A helical minibinder against an actinomycete antibiotic biosynthesis monooxygenase

A methionine, with its long and pliable nonpolar side chain, stood on the helical flank of the site examined here. The target was an antibiotic biosynthesis monooxygenase from Actinomycetes, and the site ran from that flank across a loop to neighboring strands, mixing hydrophobic residues with charged ones. The binder was a helical miniprotein of 93 residues. All structures and outcomes described here were predicted by computation, and none was checked by experiment.

Target sequence: MTHAGLWTVLEHRVEGDDAQRALIDALAVVHERWLPRFPGYHSTQFLASPDGRRVLSIVRWTSEADLASFEASGDHQAVMADVEAALATVPGLLDANLSRFHPVRQVQALTDPTRP

Starting binder sequence: SISDMRMGYFFNRVLFANRKAEFARIIEAGGDPEDLEQLASSIRAILDKTEDLIEEVEEYDDEDEAEKKEKLLPMLKELYRSLEDLLDEVEAA

Computed backbone of the complex, before any changes:
Amino acid sequence: MTHAGLWTVLEHRVEGDDAQRALIDALAVVHERWLPRFPGYHSTQFLASPDGRRVLSIVRWTSEADLASFEASGDHQAVMADVEAALATVPGLLDANLSRFHPVRQVQALTDPTRP
Amino acid sequence: SISDMRMGYFFNRVLFANRKAEFARIIEAGGDPEDLEQLASSIRAILDKTEDLIEEVEEYDDEDEAEKKEKLLPMLKELYRSLEDLLDEVEAA
């Protein structure tokens, strides 16, 4: 059985609030420049931990095949070079860890609490 | 998988580039010895991670991905040497 989507979760450890903000700003520029053009790209969400020490970058792809096509594309090297250049300038960047997940289930908030 | 190991290589390379930029900033600011020691310590941590990744790639035994392994391993070893060279520069400063 093949899951429909694939999410990549990149966790960075950073020294504090300033590094957290700089990292998100730098990555957002690269993501906005490149990723929306690729088939199957859905969104990127950047999360900042309240203690200032971690950033999560969650990229949602509609299928594993679409992510694989992006990784095999002629533009992939240019995207990764832009990521590297952006991250090289972030003071206080400590570490990175990439994980992959299939989305399985989502529970939604009610849109109007007066409707049963 | 070899794709996950290749991403590990990429992020270790990013950290190397980041430490090079930090070295330049420390030197431009006057070369504070405490900052240089912290930088050296952080570079040693990346060397350890890169060595661990080299070992993981060397132990990977999948005939379908042997060509990717053969490409990745020299890149990791080159990165390890680049990190060693940077550490030497930092310790000599």

In the starting model, the binder's first helix supplied most of the interface. Its Met7 lay against target Met80 and Leu98, Phe10 against Met80, Val83 and Glu84, and Phe11 against Leu10 and Ala96. Binder Val14 met target Glu84 and Leu87, and Leu15 met Leu93 and Asp95, while Asn18 and Arg19 made hydrogen bonds to the target backbone. Salt bridges joined binder Asp4 to target Arg100, binder Arg13 to target Glu84 and, from the second helix, binder Lys49 to target Asp95. Each mutant was built on the best design so far, called the working design, and compared with it.

(1) R6L and F10R, both in the first helix, had a predicted effect that was unfavorable for binding. Binder Arg6 had only grazed target His76, and the leucine settled against Met80. The new Arg10 formed a hydrogen bond to target Gln77 and a salt bridge to Glu84, but lacked the phenylalanine's contact with Val83. Binder Asn18 also lost its backbone hydrogen bonds to target Leu87 and Ala88. An aromatic ring may have covered the nonpolar patch better than a charged chain, although the paired replacements could not be judged separately. The starting design was retained.

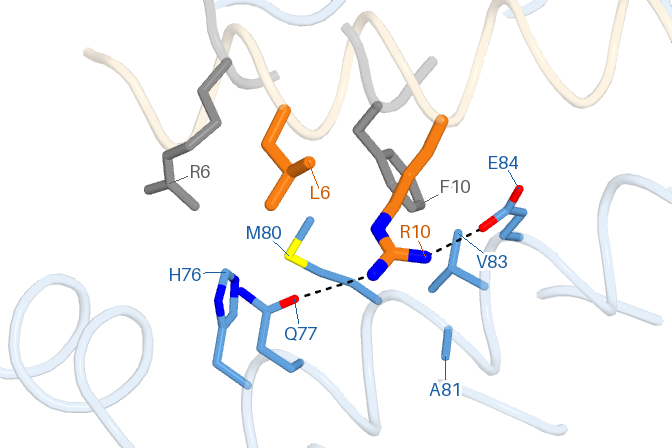
The F10R and R6L replacements near target His76, Gln77, Met80, Val83 and Glu84, with old side chains in gray, new ones in orange and target residues in blue. Only one of the repeated predictions is pictured each time, with dashes for its possible hydrogen bonds; the discussion ignores those that don't recur across predictions.

(2) S42R, in the second helix, gave a binder predicted to be tighter than the working design. The serine had made no lasting contact, whereas the arginine reached target Glu15 and Leu94 and formed a salt bridge with the glutamate. Arginine plausibly suited this spot because it carries a positive charge at the end of a long chain that can lie along a leucine. Elsewhere, binder Phe11 gained contact with target Leu87 and Lys49 bonded to the backbone of target Ala96, although binder Glu22 came close to the like charge of Glu15. This mutant became the working design.

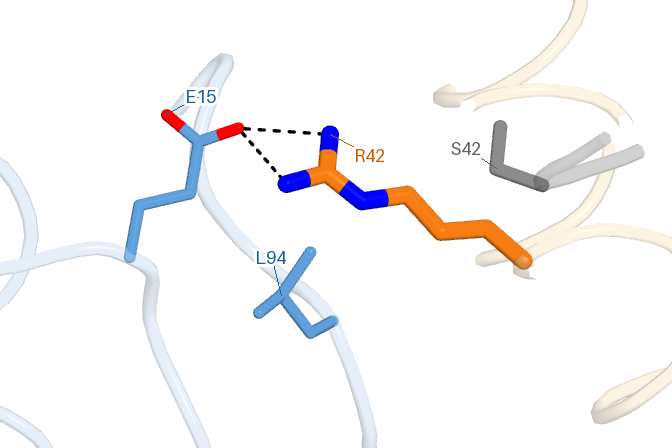
The S42R replacement beside target Glu15 and Leu94.

(3) The S3A mutant, set against the working design, was expected to bind about equally well. Near the start of the first helix, Ser3 had brushed target Glu71 and Arg100, and the alanine kept no steady contact. The serine hydroxyl apparently contributed little, and the replacement was not carried forward.

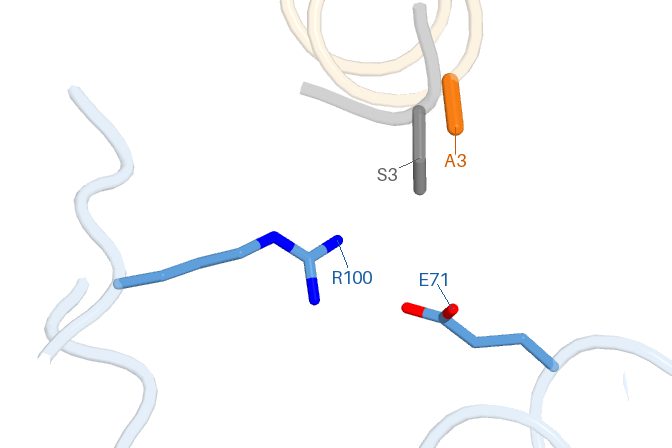
The S3A replacement near target Glu71 and Arg100.

(4) L15G with N18S was computed to be strongly unfavorable for binding. Binder Leu15 had rested against target Leu93, Leu94 and Asp95, and glycine lost all of this. Position 18 changed less, from an asparagine that skimmed the target loop to a serine that skimmed only Leu93. Binder Arg42 also lost its close fit against target Glu15 and Leu94. Removing the leucine was the likelier cause, since glycine leaves a gap and tends to destabilize a helix, but this pair alone could not establish that. Neither replacement was kept.

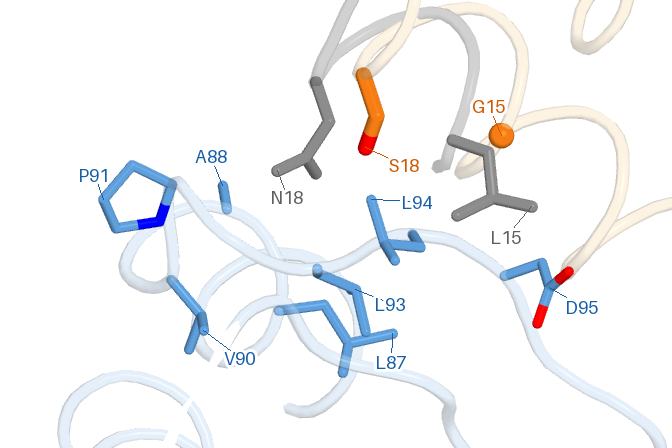
The N18S and L15G replacements beside target Leu87, Ala88, Val90, Pro91, Leu93, Leu94 and Asp95.

(5) R25E left the binder's predicted affinity on a par with that of the working design. Arg25, on the first helix, had made only glancing contact with target Pro91, and the glutamate had no stable partner. The tolerance of a charge reversal suggested that this position lay outside the effective interface. Arg25 was retained.

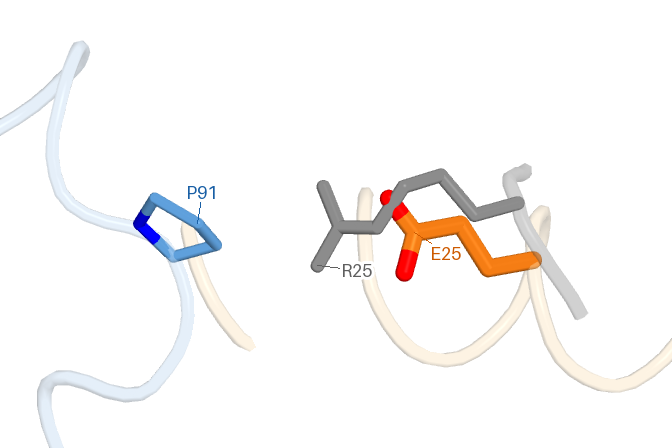
The R25E replacement near target Pro91.

(6) The mutant carrying M7R and V14A was predicted to bind more weakly than the working design. Arg7 gave up the methionine's contact with target Met80 and, while still touching Leu98, formed a salt bridge with Glu71. It also brought its positive charge close to target Arg100. Ala14 still touched target Glu84 but no longer reached Leu87. The binder shifted on the target, with its Phe10 moving from Val83 and Glu84 toward His76 and its Phe11 leaving Leu87. The new salt bridge seemingly could not repay the disturbed hydrophobic fit, and the pair was discarded.

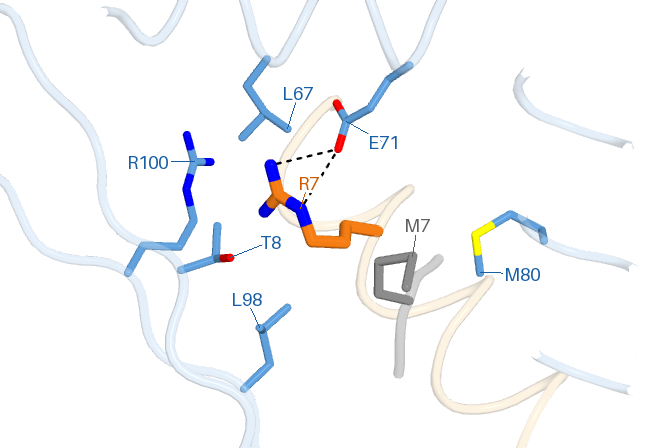
The M7R replacement among target Glu71, Met80, Leu98 and Arg100.

(7) N18G with R19M was neutral for binding in the model. Binder Asn18 lost its faint contacts around the target loop, and the methionine could not reproduce the hydrogen bond from Arg19 to the backbone of target Leu93. Binder Arg42 took up a hydrogen bond to that backbone, giving up its salt bridge with target Glu15, which may have offset the loss. The tolerance of glycine at position 18 also pointed to Leu15 as the more important loss in mutant 4. The working design was unchanged.

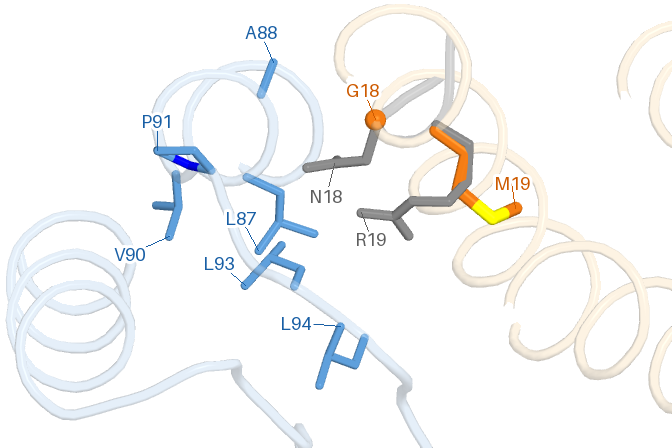
The N18G and R19M replacements beside target Leu87, Ala88, Val90, Pro91, Leu93 and Leu94.

(8) R13K with R42Y yielded a binder expected to be looser than the working design. Lys13 preserved the salt bridge to target Glu84. Tyr42 still lay against target Glu15 and Leu94, but offered the glutamate a neutral hydrogen bond in place of a salt bridge, and binder Lys49 lost a hydrogen bond to target Asn97. The missing charge at position 42 was a plausible cause, though a cost from the shorter lysine could not be excluded. Both arginines were retained.

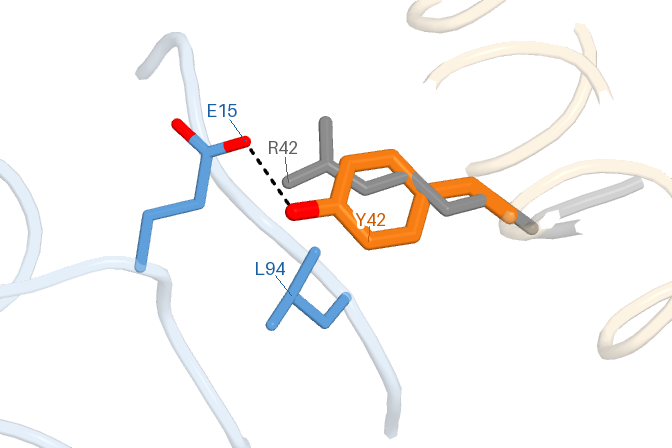
The R42Y replacement beside target Glu15 and Leu94.

(9) For G8Y, the comparison with the working design came out as weaker predicted binding. Gly8, in the first helix, had made no steady contact. The tyrosine lay against target Asn97 and Leu98, hydrogen bonding to the former and to the backbone of the latter. However, binder Phe11 lost target Leu87, and Lys49 lost its bond to Asn97. The bulky ring may have gained its contacts by crowding established ones, and the glycine stayed.

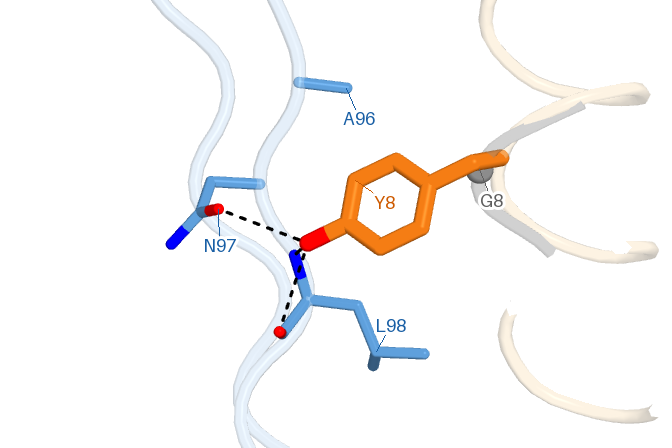
The G8Y replacement beside target Ala96, Asn97 and Leu98.

(10) R42V had a large unfavorable effect on computed binding. The valine made no steady contact, so the salt bridge to target Glu15 and the contact with Leu94 both vanished. A short, uncharged side chain evidently could not span the distance, much as with the original serine, and valine's branching is also poorly suited to a helix. The mutant was set aside.

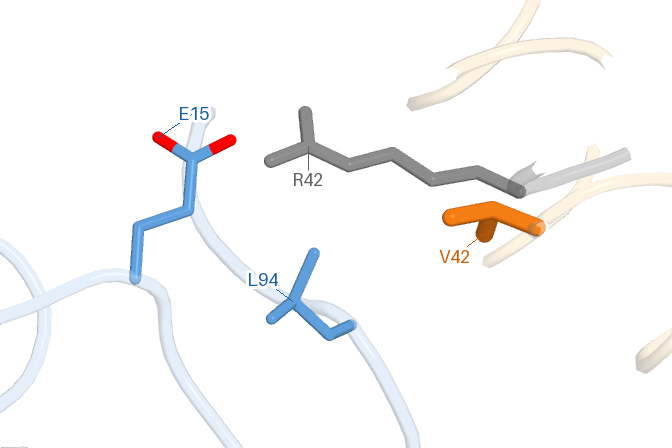
The R42V replacement near target Glu15 and Leu94.

(11) M7I with R42D made the binder much looser than the working design, according to the prediction. Ile7 kept contact with target Leu98 but did not reach Met80, as the longer methionine had. Asp42 engaged neither target Glu15 nor Leu94, and its negative charge would be a poor match for the glutamate. Since losing Arg42 had been costly by itself in mutant 10, the isoleucine's share remained uncertain. Neither replacement was adopted.

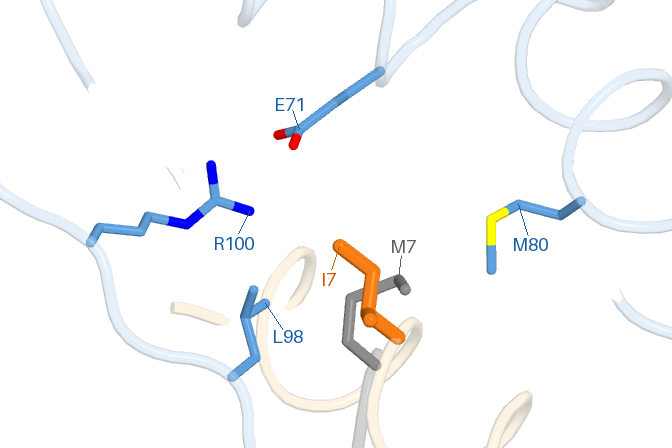
The M7I replacement among target Glu71, Met80, Leu98 and Arg100.

(12) The L15K mutant was modelled as binding far more weakly than the working design. The lysine formed a salt bridge with target Asp95 and still touched Leu94, but lost Leu93. Binder Phe11 parted from target Leu87, Arg42 fitted less closely against Glu15, and Lys49 lost its bond to the backbone of Ala96. Together with the glycine mutant, this suggested that position 15 needed nonpolar bulk, for which a charge pair was no substitute. Leu15 was kept.

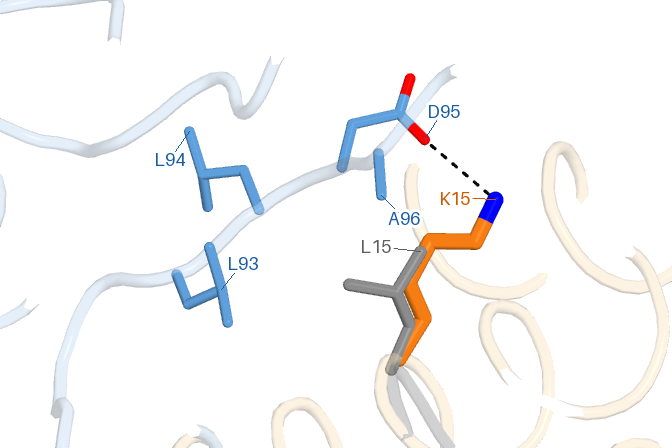
The L15K replacement beside target Leu93, Leu94, Asp95 and Ala96.

(13) R13W was predicted to be highly unfavorable for binding. The salt bridge from binder Arg13 to target Glu84 disappeared, and the tryptophan scarcely reached the glutamate. On the second helix, Arg42 also lost its close fit against target Glu15 and Leu94. The charge pair may therefore have helped to seat the whole binder, a role that a large neutral ring could not fill. The replacement was dropped.

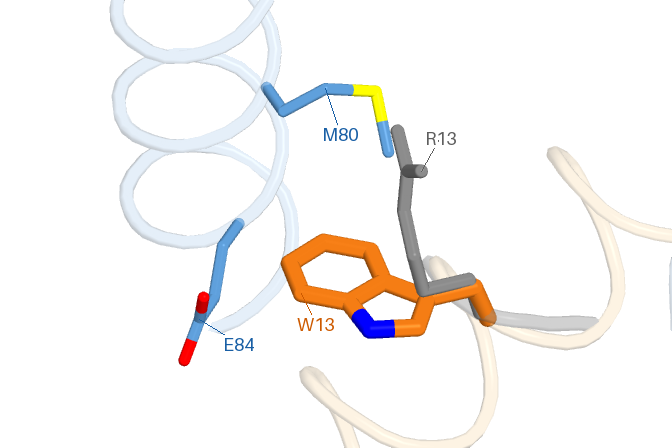
The R13W replacement near target Met80 and Glu84, with the old binder superimposed on the new pose.

(14) R13L with R42Y produced a binder expected to be far looser than the working design. Leu13 made only marginal contact with target Glu84, and Tyr42 touched Leu94 without bonding to Glu15. Binder Lys49 again lost its hydrogen bond to target Asn97. Mutant 8 had carried the same tyrosine and suffered less with lysine at position 13, which supported the inference that a positive charge mattered opposite Glu84. The working design stood.

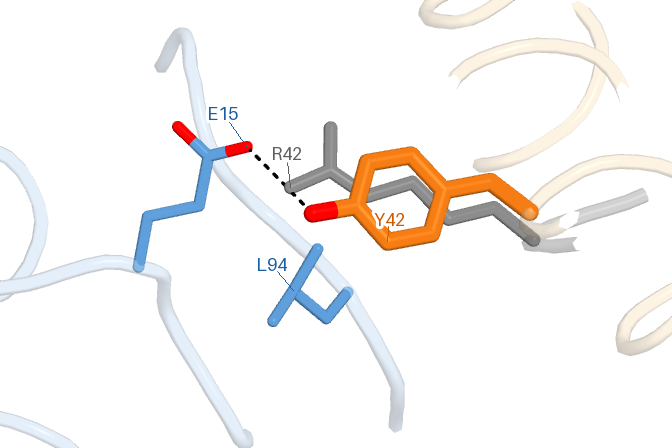
The R42Y replacement near target Glu15 and Leu94.

(15) The mutant combining V14E and K49R bound much more weakly than the working design in the calculations. Glu14 formed a hydrogen bond to target His12, but placed a carboxylate against Leu87 and Leu93. Arg49 preserved the links to target Asp95 and the Ala96 backbone, while losing the bond to Asn97 and the snug fit along Asp95. Binder Phe10 lost target Val83 and Glu84, and Phe11 lost Leu87. A charge among the leucines was the more probable disruption, although neither replacement was tested alone. Both were discarded.

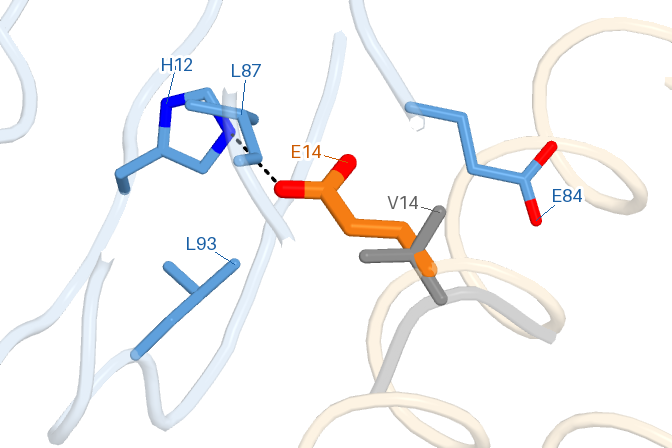
The V14E replacement among target His12, Glu84, Leu87 and Leu93.

(16) S3Y with A45F had a favorable predicted effect on binding. Where the serine had hardly reached the target, Tyr3 lay against Glu71, His76 and Arg100 and formed a hydrogen bond to the histidine. On the second helix, Phe45 met target Asp95, which the alanine had not steadily touched. Both rings appeared to extend the interface without displacing existing contacts, but the gain could not be assigned to either alone. Both replacements were carried forward.

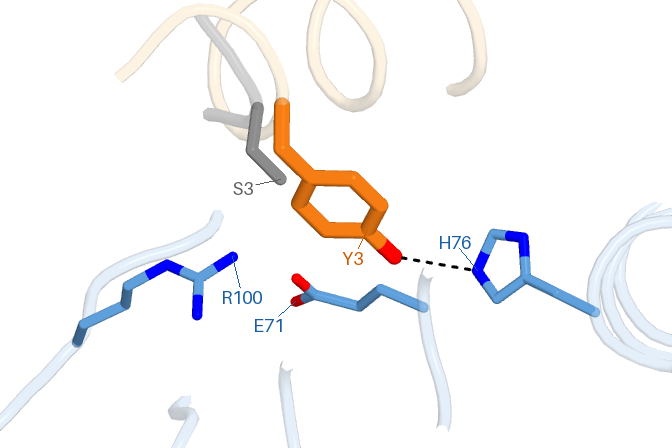
The S3Y replacement among target Glu71, His76 and Arg100.

The best design overall was mutant 16, which differed from the start by S3Y, S42R and A45F. It was predicted to bind far better than the starting design, and its interface was modelled with confidence.

Final binder sequence: SIYDMRMGYFFNRVLFANRKAEFARIIEAGGDPEDLEQLASRIRFILDKTEDLIEEVEEYDDEDEAEKKEKLLPMLKELYRSLEDLLDEVEAA

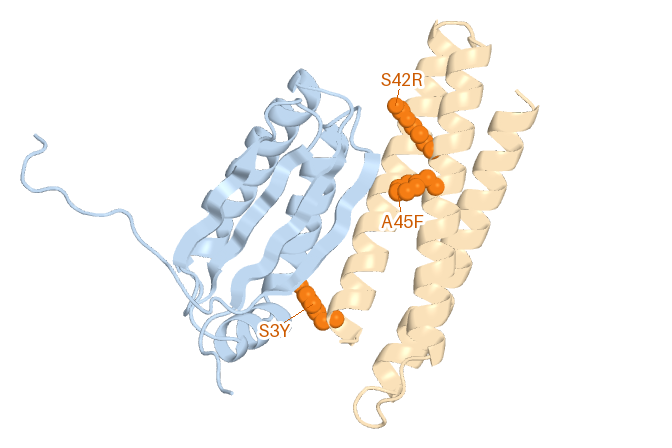
The final complex, with the target in pale blue, the binder in pale orange and the side chains that differ from the start as orange spheres.

For this target, the predictions favored a nonpolar face on the binder's first helix. Met7 and Phe10 covered target Met80 and its neighbors, Phe11 and Val14 met Leu87, and Leu15 met Leu93 and Leu94. The evidence was most direct for Leu15, since positions 7, 10 and 14 were changed only in pairs and Phe11 was never replaced. Around this face, the models favored long, positively charged side chains, with Arg13 opposite target Glu84 and Arg42 reaching Glu15 and Leu94. Binder Lys49 and Asp4 maintained further salt bridges to target Asp95 and Arg100. Aromatic rings at binder positions 3 and 45 were favored as a pair, whereas positions 18, 19 and 25 tolerated the changes tried.

The predictions argued against charges within the nonpolar face, even where they formed new salt bridges or hydrogen bonds. They also disfavored a bulky ring at position 8, a neutral side chain at position 13, and a short or acidic one at position 42.